Tuning a nanobody against a Pseudomonadota thioesterase

The target is a thioesterase from Pseudomonadota, possibly one domain of a larger protein: MAAEVFIQRFLVAPGDIDELGHVNNIVYLRYAQEMAIAHWRSRALPEMVDAYVWVVTRHEVDYRAQLELGDEVEVRTWVDEAPRGPSWIRFVEVYKAGADKPSAQIKSNWVLLDAQTRRMKRVPPEMAARFMIDQNAG

The binder starts as this nanobody: QVQLQESGGGLVQPGGSLRLSCAASGSTISIYFMGWYRQAPGKQRELVAAIFISGNTFYADSVKGRFTISRDNAKNTVYLQMNSLKPEDTAVYYCTAWDEGSSKDYWGQGTQVTVSS

Predicted structure:
């Protein structure tokens, strides 16, 4: 089993740009959060979306190259091979289209909470499995 | 409380087009996320397309290139333009919205889309 890689492409928007003409460093975290939410909603069952919320407790970002207005970007995200109790690590890489190396790499720790009580919940194995690909299922 | 009102469903022949609309009303702080799910008979509800308040979009692979989501943030309204419809697109389509203020998901009642000759 390997983690599903979830991919989106879009153009850098004017609202993403700082006074130096490059994507603002904080905007990379917005990209990461939006990718995480989209991936969650693409794979989670509707009852899981209703029953649980994810909160981030840590972001680690490596800024490797700058992006400019109108650049086409490809953003890739996947989860770590296994959650650890209520915690699950997510990786996000931001590529300028056609580049061999990412412009930014982001590692985030997400914690699962019960949506109603807001108490931490261990990530259920059946939930985690939905974000994996069976490489041998053919 | 947020209420979602869907419209635009119906019967269409394969290859045809439909445009769905969904307006959010009620007390809101910020509708961060709006989107469309669909549920075909005997299947689980699945995300079709989503759009964030930033304007960034997501599409399921099965509809990419055929469907376009857009939103009017001032009206809290989301649209789904569905082109080149196929019989496998037949489903009840549900609008969803996530409101930051309440930290809650809201769902519409659904609108039927049927693609059949």
């Amino acid at each position: 089993m390997a983690a599903e890689v979830f991919i989106q492409r879009f153009l850098v928007a004017p609202g993403d740009i700082d006074e130096l003409g490059h994507v603002n460093n904080i905007v990379y975290l917005r990209y990461a959060q939006e990718m995480a939410i989209a991936h969650w909603r693409s794979r989670a069952l509707p009852e899981m979306v209703d029953a649980y919320v994810w909160v981030v407790t840590r972001h680690e970002v490596d800024y490797r190259a700058q992006l400019e207005l109108g650049d086409e970007v490809e953003v890739r995200t996947w989860v770590d091979e296994a959650p650890r109790g209520p915690s699950w690590i997510r990786f996000v890489e931001v590529y300028k289209a056609g580049a061999d190396k990412p412009s930014a790499q982001i590692k985030s720790n997400w914690v699962l909470l019960d949506a109603q009580t807001r108490r931490m919940k261990r990530v259920p194995p059946e939930m985690a499995a939905r974000f994996m690909i069976d490489q041998n299922a053919g | 409380q947020v209420q979602l009102q869907e419209s635009g469903g119906g019967l269409v022949q394969p290859g045809g087009s439909l445009r769905l609309s969904c307006a959010a009303s009620g007390s809101t702080i910020s509708i961060y996320f709006m989107g469309w799910y669909r549920q075909a008979p005997g299947k689980q509800r699945e995300l079709v397309a989503a759009i964030f308040i930033s304007g960034n979009t997501f599409y399921a692979d099965s509809v990419k290139g055929r469907f376009t989501i857009s939103r009017d943030n001032a009206k809290n309204t989301v649209y789904l333009q569905m082109n080149s419809l196929k019989p496998e697109d037949t489903a009840v389509y549900y609008c969803t919205a996530w409101d930051e203020g309440s930290s809650k998901d809201y769902w519409g009642q659904g609108t039927q889309v049927t693609v059949s000759s």

The site is mostly helical. The target's hydrophobic I37 and A38 lie between its charged E34 and R41, with Q33, D50, the strand residues Q8 and F10, and the loop residue R118 around them. The nanobody meets this surface with all three CDR loops and some framework. Numbering is sequential along each chain.

Nothing here is measured in a lab: both structures and outcomes come from a prediction model. Each variant is built on the best design so far, the incumbent, and compared with it.

1. What does F52L do in CDR2? The variant ranks lower. F52 lies against the target's E34, I37 and A38, and with leucine there the model cannot place the nanobody confidently. Leucine is still hydrophobic, but it probably covers this stretch of helix less well than a flat ring.

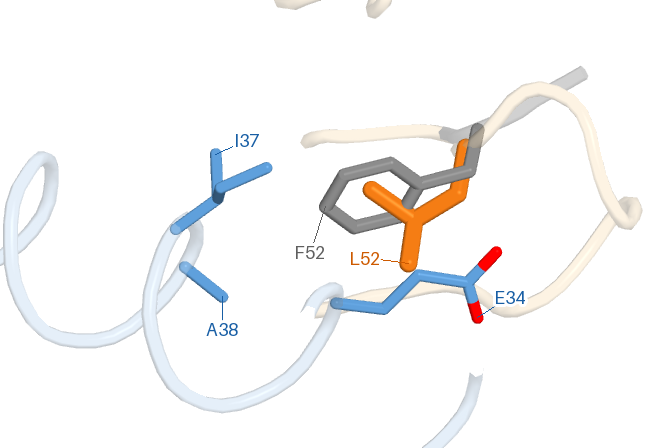
F52L laid onto the earlier design's pose beside the target's E34, I37 and A38, with the old side chain gray, the new one orange and target residues blue. Dashes in these pictures mark polar contacts in a single prediction; the text goes by what most predictions agree on, which may be fewer bonds.

2. How does Y32F fare in CDR1? It is predicted to be damaging. Y32 rests on the target's I37, and removing just its hydroxyl leaves the pose uncertain. Phenylalanine could in principle make the same contact, so the packing doesn't explain the loss.

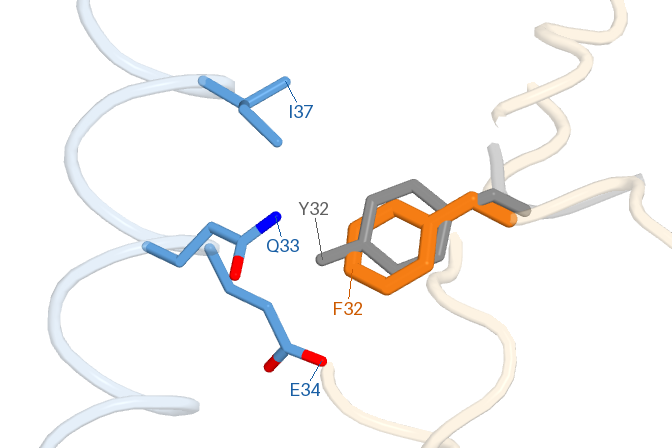
Y32F with the target's Q33, E34 and I37.

3. What about F33R, next door? This too ranks lower. The binder's F33 leans on the target's R41, where an aromatic ring suits the flat, charged end of an arginine. The variant has no reliable pose, plausibly because it brings two positive charges together.

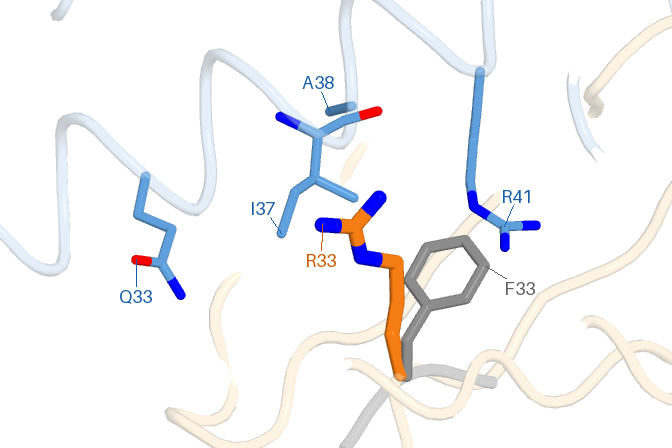
F33R laid onto the earlier design's pose, with the target's Q33, I37, A38 and R41.

4. What comes of pairing T57S in CDR2 with S102Y in CDR3? The pair is predicted to be advantageous and enters the incumbent. Position 57 only grazes the target's Q8, before and after, and neither residue at 102 holds a steady contact. Elsewhere, Y32 leaves the target's I37 and framework W107 loses its hydrogen bond to the target's D50. These contacts don't account for the gain, and neither change can be credited alone.

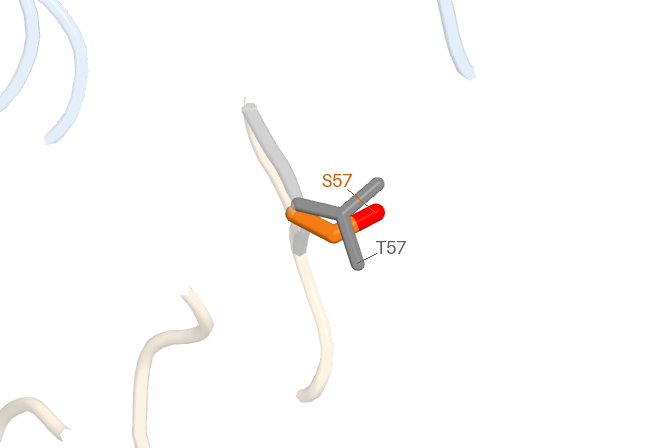
T57S, with no target residue close enough to draw.

5. How do F58L and Y59F fare together in CDR2? The variant ranks far lower, with no dependable pose. In the incumbent, F58 spreads across the target's F6, Q8, E34, M35 and A38, while Y59 only brushes Q8. Losing the broad ring at 58 is the likelier cause, though the pairing leaves that open.

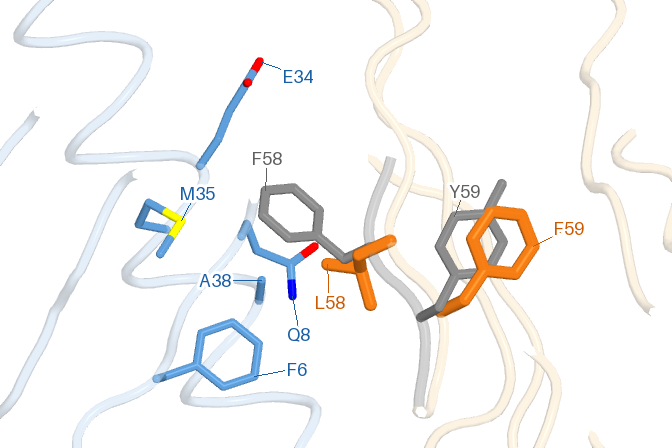
F58L and Y59F with the target's F6, Q8, E34, M35 and A38.

6. What happens with F52Y? It is predicted to be highly damaging. F52 now sits against the target's E34 and I37, and adding a hydroxyl leaves the model unsure of the complex. The ring may have no room for a polar tip. Taken with F52L, this suggests that both shape and a nonpolar surface matter here.

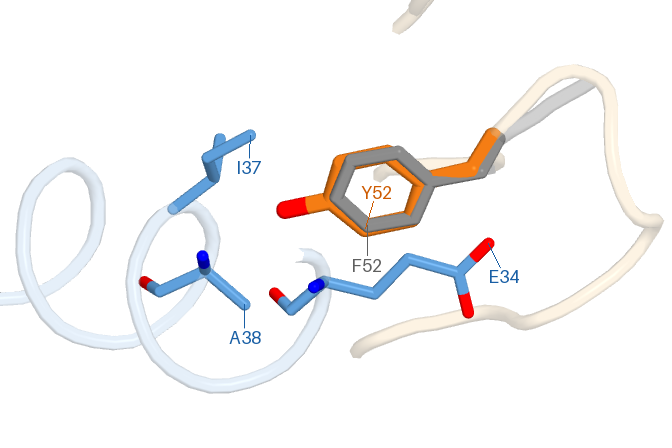
F52Y laid onto the earlier design's pose, with the target's E34, I37 and A38.

7. What is the effect of D105E in CDR3? The variant falls far below the incumbent. D105 forms a salt bridge with the target's R41 while sitting close to the target's negative D50. Glutamate keeps the charge, yet no trustworthy pose emerges. Its extra carbon may misalign the bridge or push the charge toward D50.

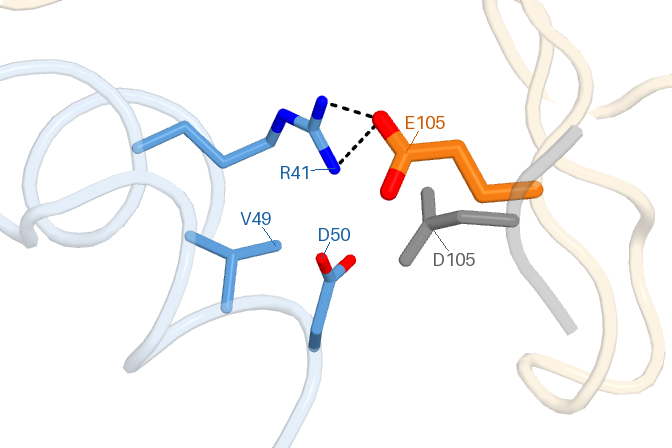
D105E with the target's R41, V49 and D50.

8. And F52P with N56S, both in CDR2? This variant ranks far lower and cannot be placed with confidence. Proline removes the ring that covers the target's E34 and I37, and it constrains the backbone. Serine may be too short to keep the hydrogen bond from N56 to E34. Either could be responsible.

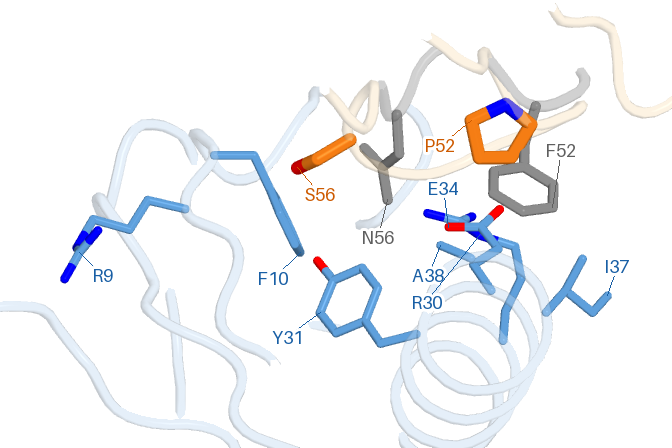
F52P and N56S laid onto the earlier design's pose, with the target's R9, F10, R30, Y31, E34, I37 and A38.

9. Where does F33M with S57T land? It ranks lower. Position 33 trades the target's R41 for I37, and the binder's W98 picks up a contact with R41. Restoring threonine at 57 leaves the faint touch on the target's Q8 as it was. The contacts are mostly reshuffled and point to no clear culprit.

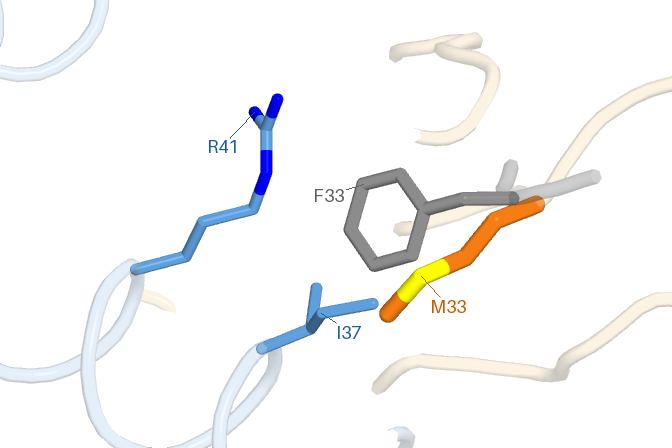
F33M with the target's I37 and R41.

10. What do Y32G in CDR1 and S103D in CDR3 do? The prediction is strongly damaging, and the pose becomes uncertain. In this incumbent, Y32 hydrogen-bonds to the target's Q33, and S103 just reaches the target's R118. Glycine removes that bond and may loosen the loop. Aspartate might seem a good partner for an arginine, but its own effect cannot be separated out.

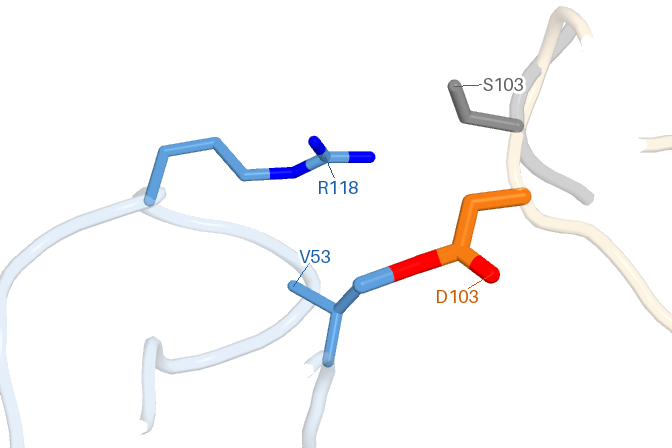
S103D with the target's V53 and R118.

11. How does F58K do? It ranks far lower, again without a credible pose. Lysine puts a flexible, charged chain where a ring meets the target's F6, Q8, E34, M35 and A38. This largely nonpolar patch seems to favor the ring, even with E34 nearby to offer an opposite charge.

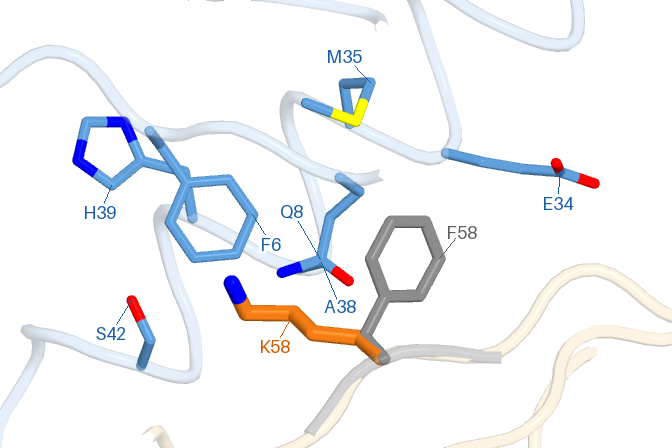
F58K laid onto the earlier design's pose, with the target's F6, Q8, E34, M35, A38, H39 and S42.

12. What follows from Y59S? It is predicted to be strongly advantageous and is carried forward. Y59 only skims the target's Q8, and serine makes no steady contact at all. Other binder residues shift, however: Y32 and F33 both gain contact with the target's I37, and F58 leaves Q8 and gains R41. The benefit looks indirect, as if a smaller side chain lets the nanobody settle better against the helix.

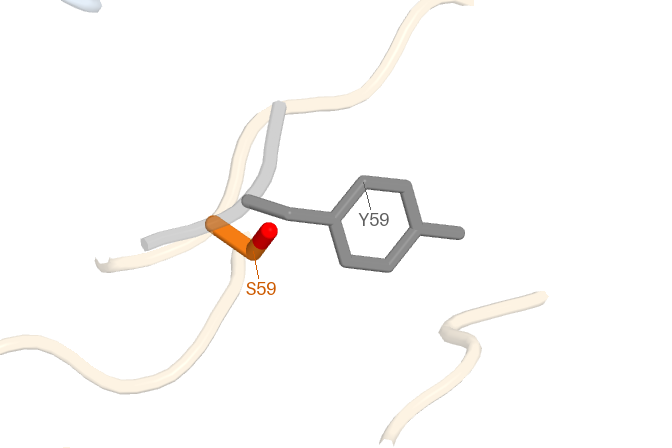
Y59S, with no target residue close enough to draw.

13. What about F33M with D99H in CDR3? The variant ranks lower. F33 now spans the target's I37 and R41, but M33 holds neither steadily, and position 99 has no lasting contact either way. Y32 loses I37, F58 swings from R41 back to Q8, W98 meets R41, and the binder's K64 hydrogen-bonds to the backbone of the target's I7. Undoing the contacts that came with Y59S may be what costs it.

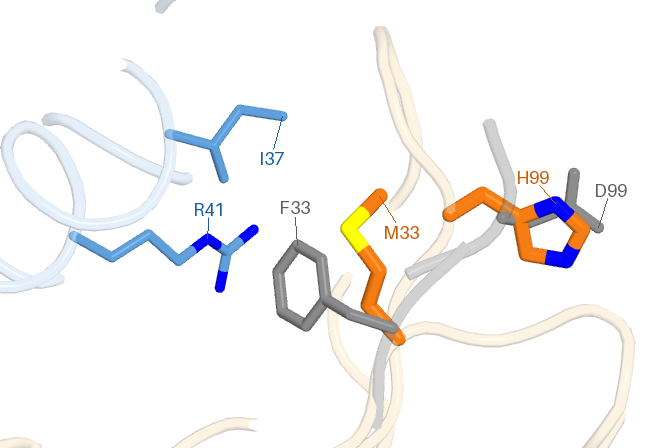
F33M and D99H with the target's I37 and R41.

14. And F33M with Y102S? This pair is predicted to be very damaging. M33 keeps the target's I37 but gives up R41, which W98 contacts, and serine loses Y102's light touch on the target's R118. Y32 again loses I37, while F58 moves from R41 to the target's F6 and Q8. The larger drop hints that Y102 is useful, though it is not changed alone.

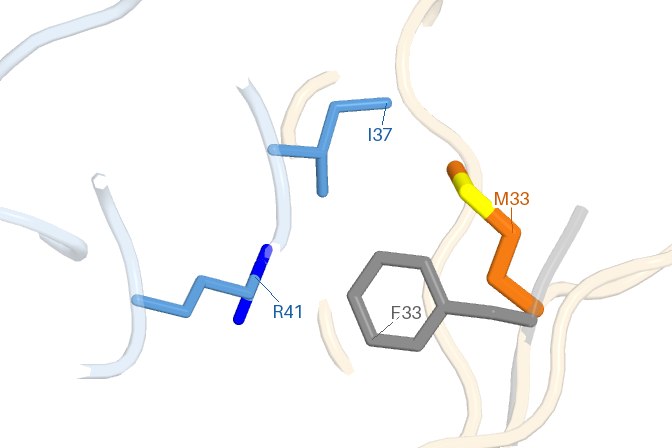
F33M with the target's I37 and R41.

15. How do N56W and D105W fare? They rank far lower, leaving the complex unresolved. N56 touches the target's F10 and hydrogen-bonds to its E34, while D105 pairs with its R41. Two bulky rings replace these small polar side chains, so lost polar contacts and crowding are both plausible causes.

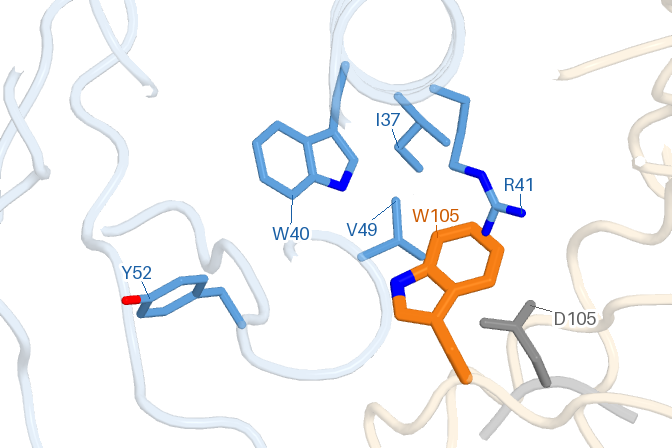
D105W with the target's I37, W40, R41, V49 and Y52.

16. What does Y32L with F33M do? The variant ranks higher and becomes the incumbent. L32 only lightly touches the target's Q33 and I37, where tyrosine rested on I37, and framework L47 loses the target's S42. This time M33 keeps both I37 and R41, as phenylalanine did. A smaller neighbor may let methionine fit, which would reconcile this with the earlier F33M variants, but neither change is tested alone.

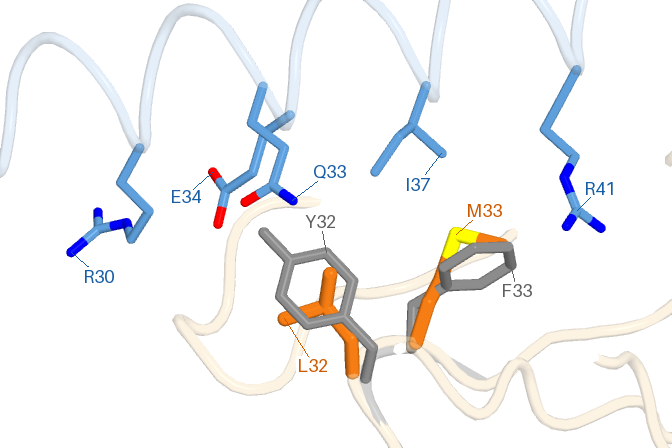
Y32L and F33M with the target's R30, Q33, E34, I37 and R41.

The best design overall carries Y32L, F33M, T57S, Y59S and S102Y. It ranks far higher than the start, and its predicted interface is confident: QVQLQESGGGLVQPGGSLRLSCAASGSTISILMMGWYRQAPGKQRELVAAIFISGNSFSADSVKGRFTISRDNAKNTVYLQMNSLKPEDTAVYYCTAWDEGYSKDYWGQGTQVTVSS

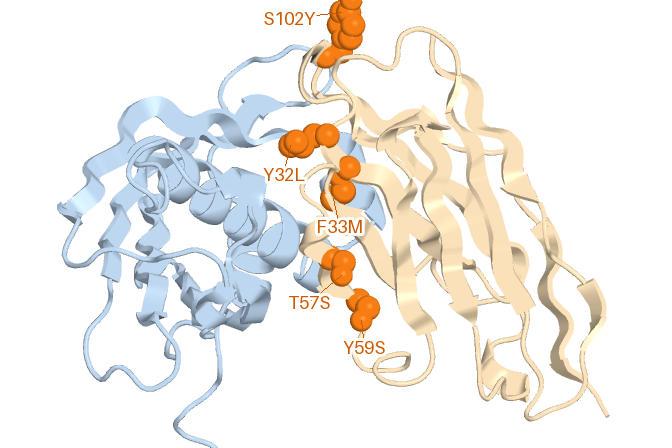
The final complex, with the target pale blue, the binder pale orange and side chains that differ from the start as orange spheres.

The predictions favor a binder that covers the target's helix from E34 to R41 with hydrophobic side chains. Phenylalanine is preferred at 52, against E34 and I37, and at 58, against A38 and R41. Position 33 does best when it spans I37 and R41, either as phenylalanine or as methionine beside L32.

Polar contacts frame that core in the final model. The binder's S54 and N56 hydrogen-bond to the target's E34, E100 to Q33, and Y102, through a backbone hydrogen bond, to R118, though these bonds are not tested individually. At 105, the predictions favor the short aspartate that pairs with R41, despite the nearby D50. At 59, which makes little direct contact, they much prefer serine to tyrosine.

The changes to avoid are a positive charge at 33 or 58, replacing either CDR2 phenylalanine, and a longer or bulkier side chain at 105. Even conservative swaps such as Y32F, F52Y and D105E are predicted to be damaging on this surface.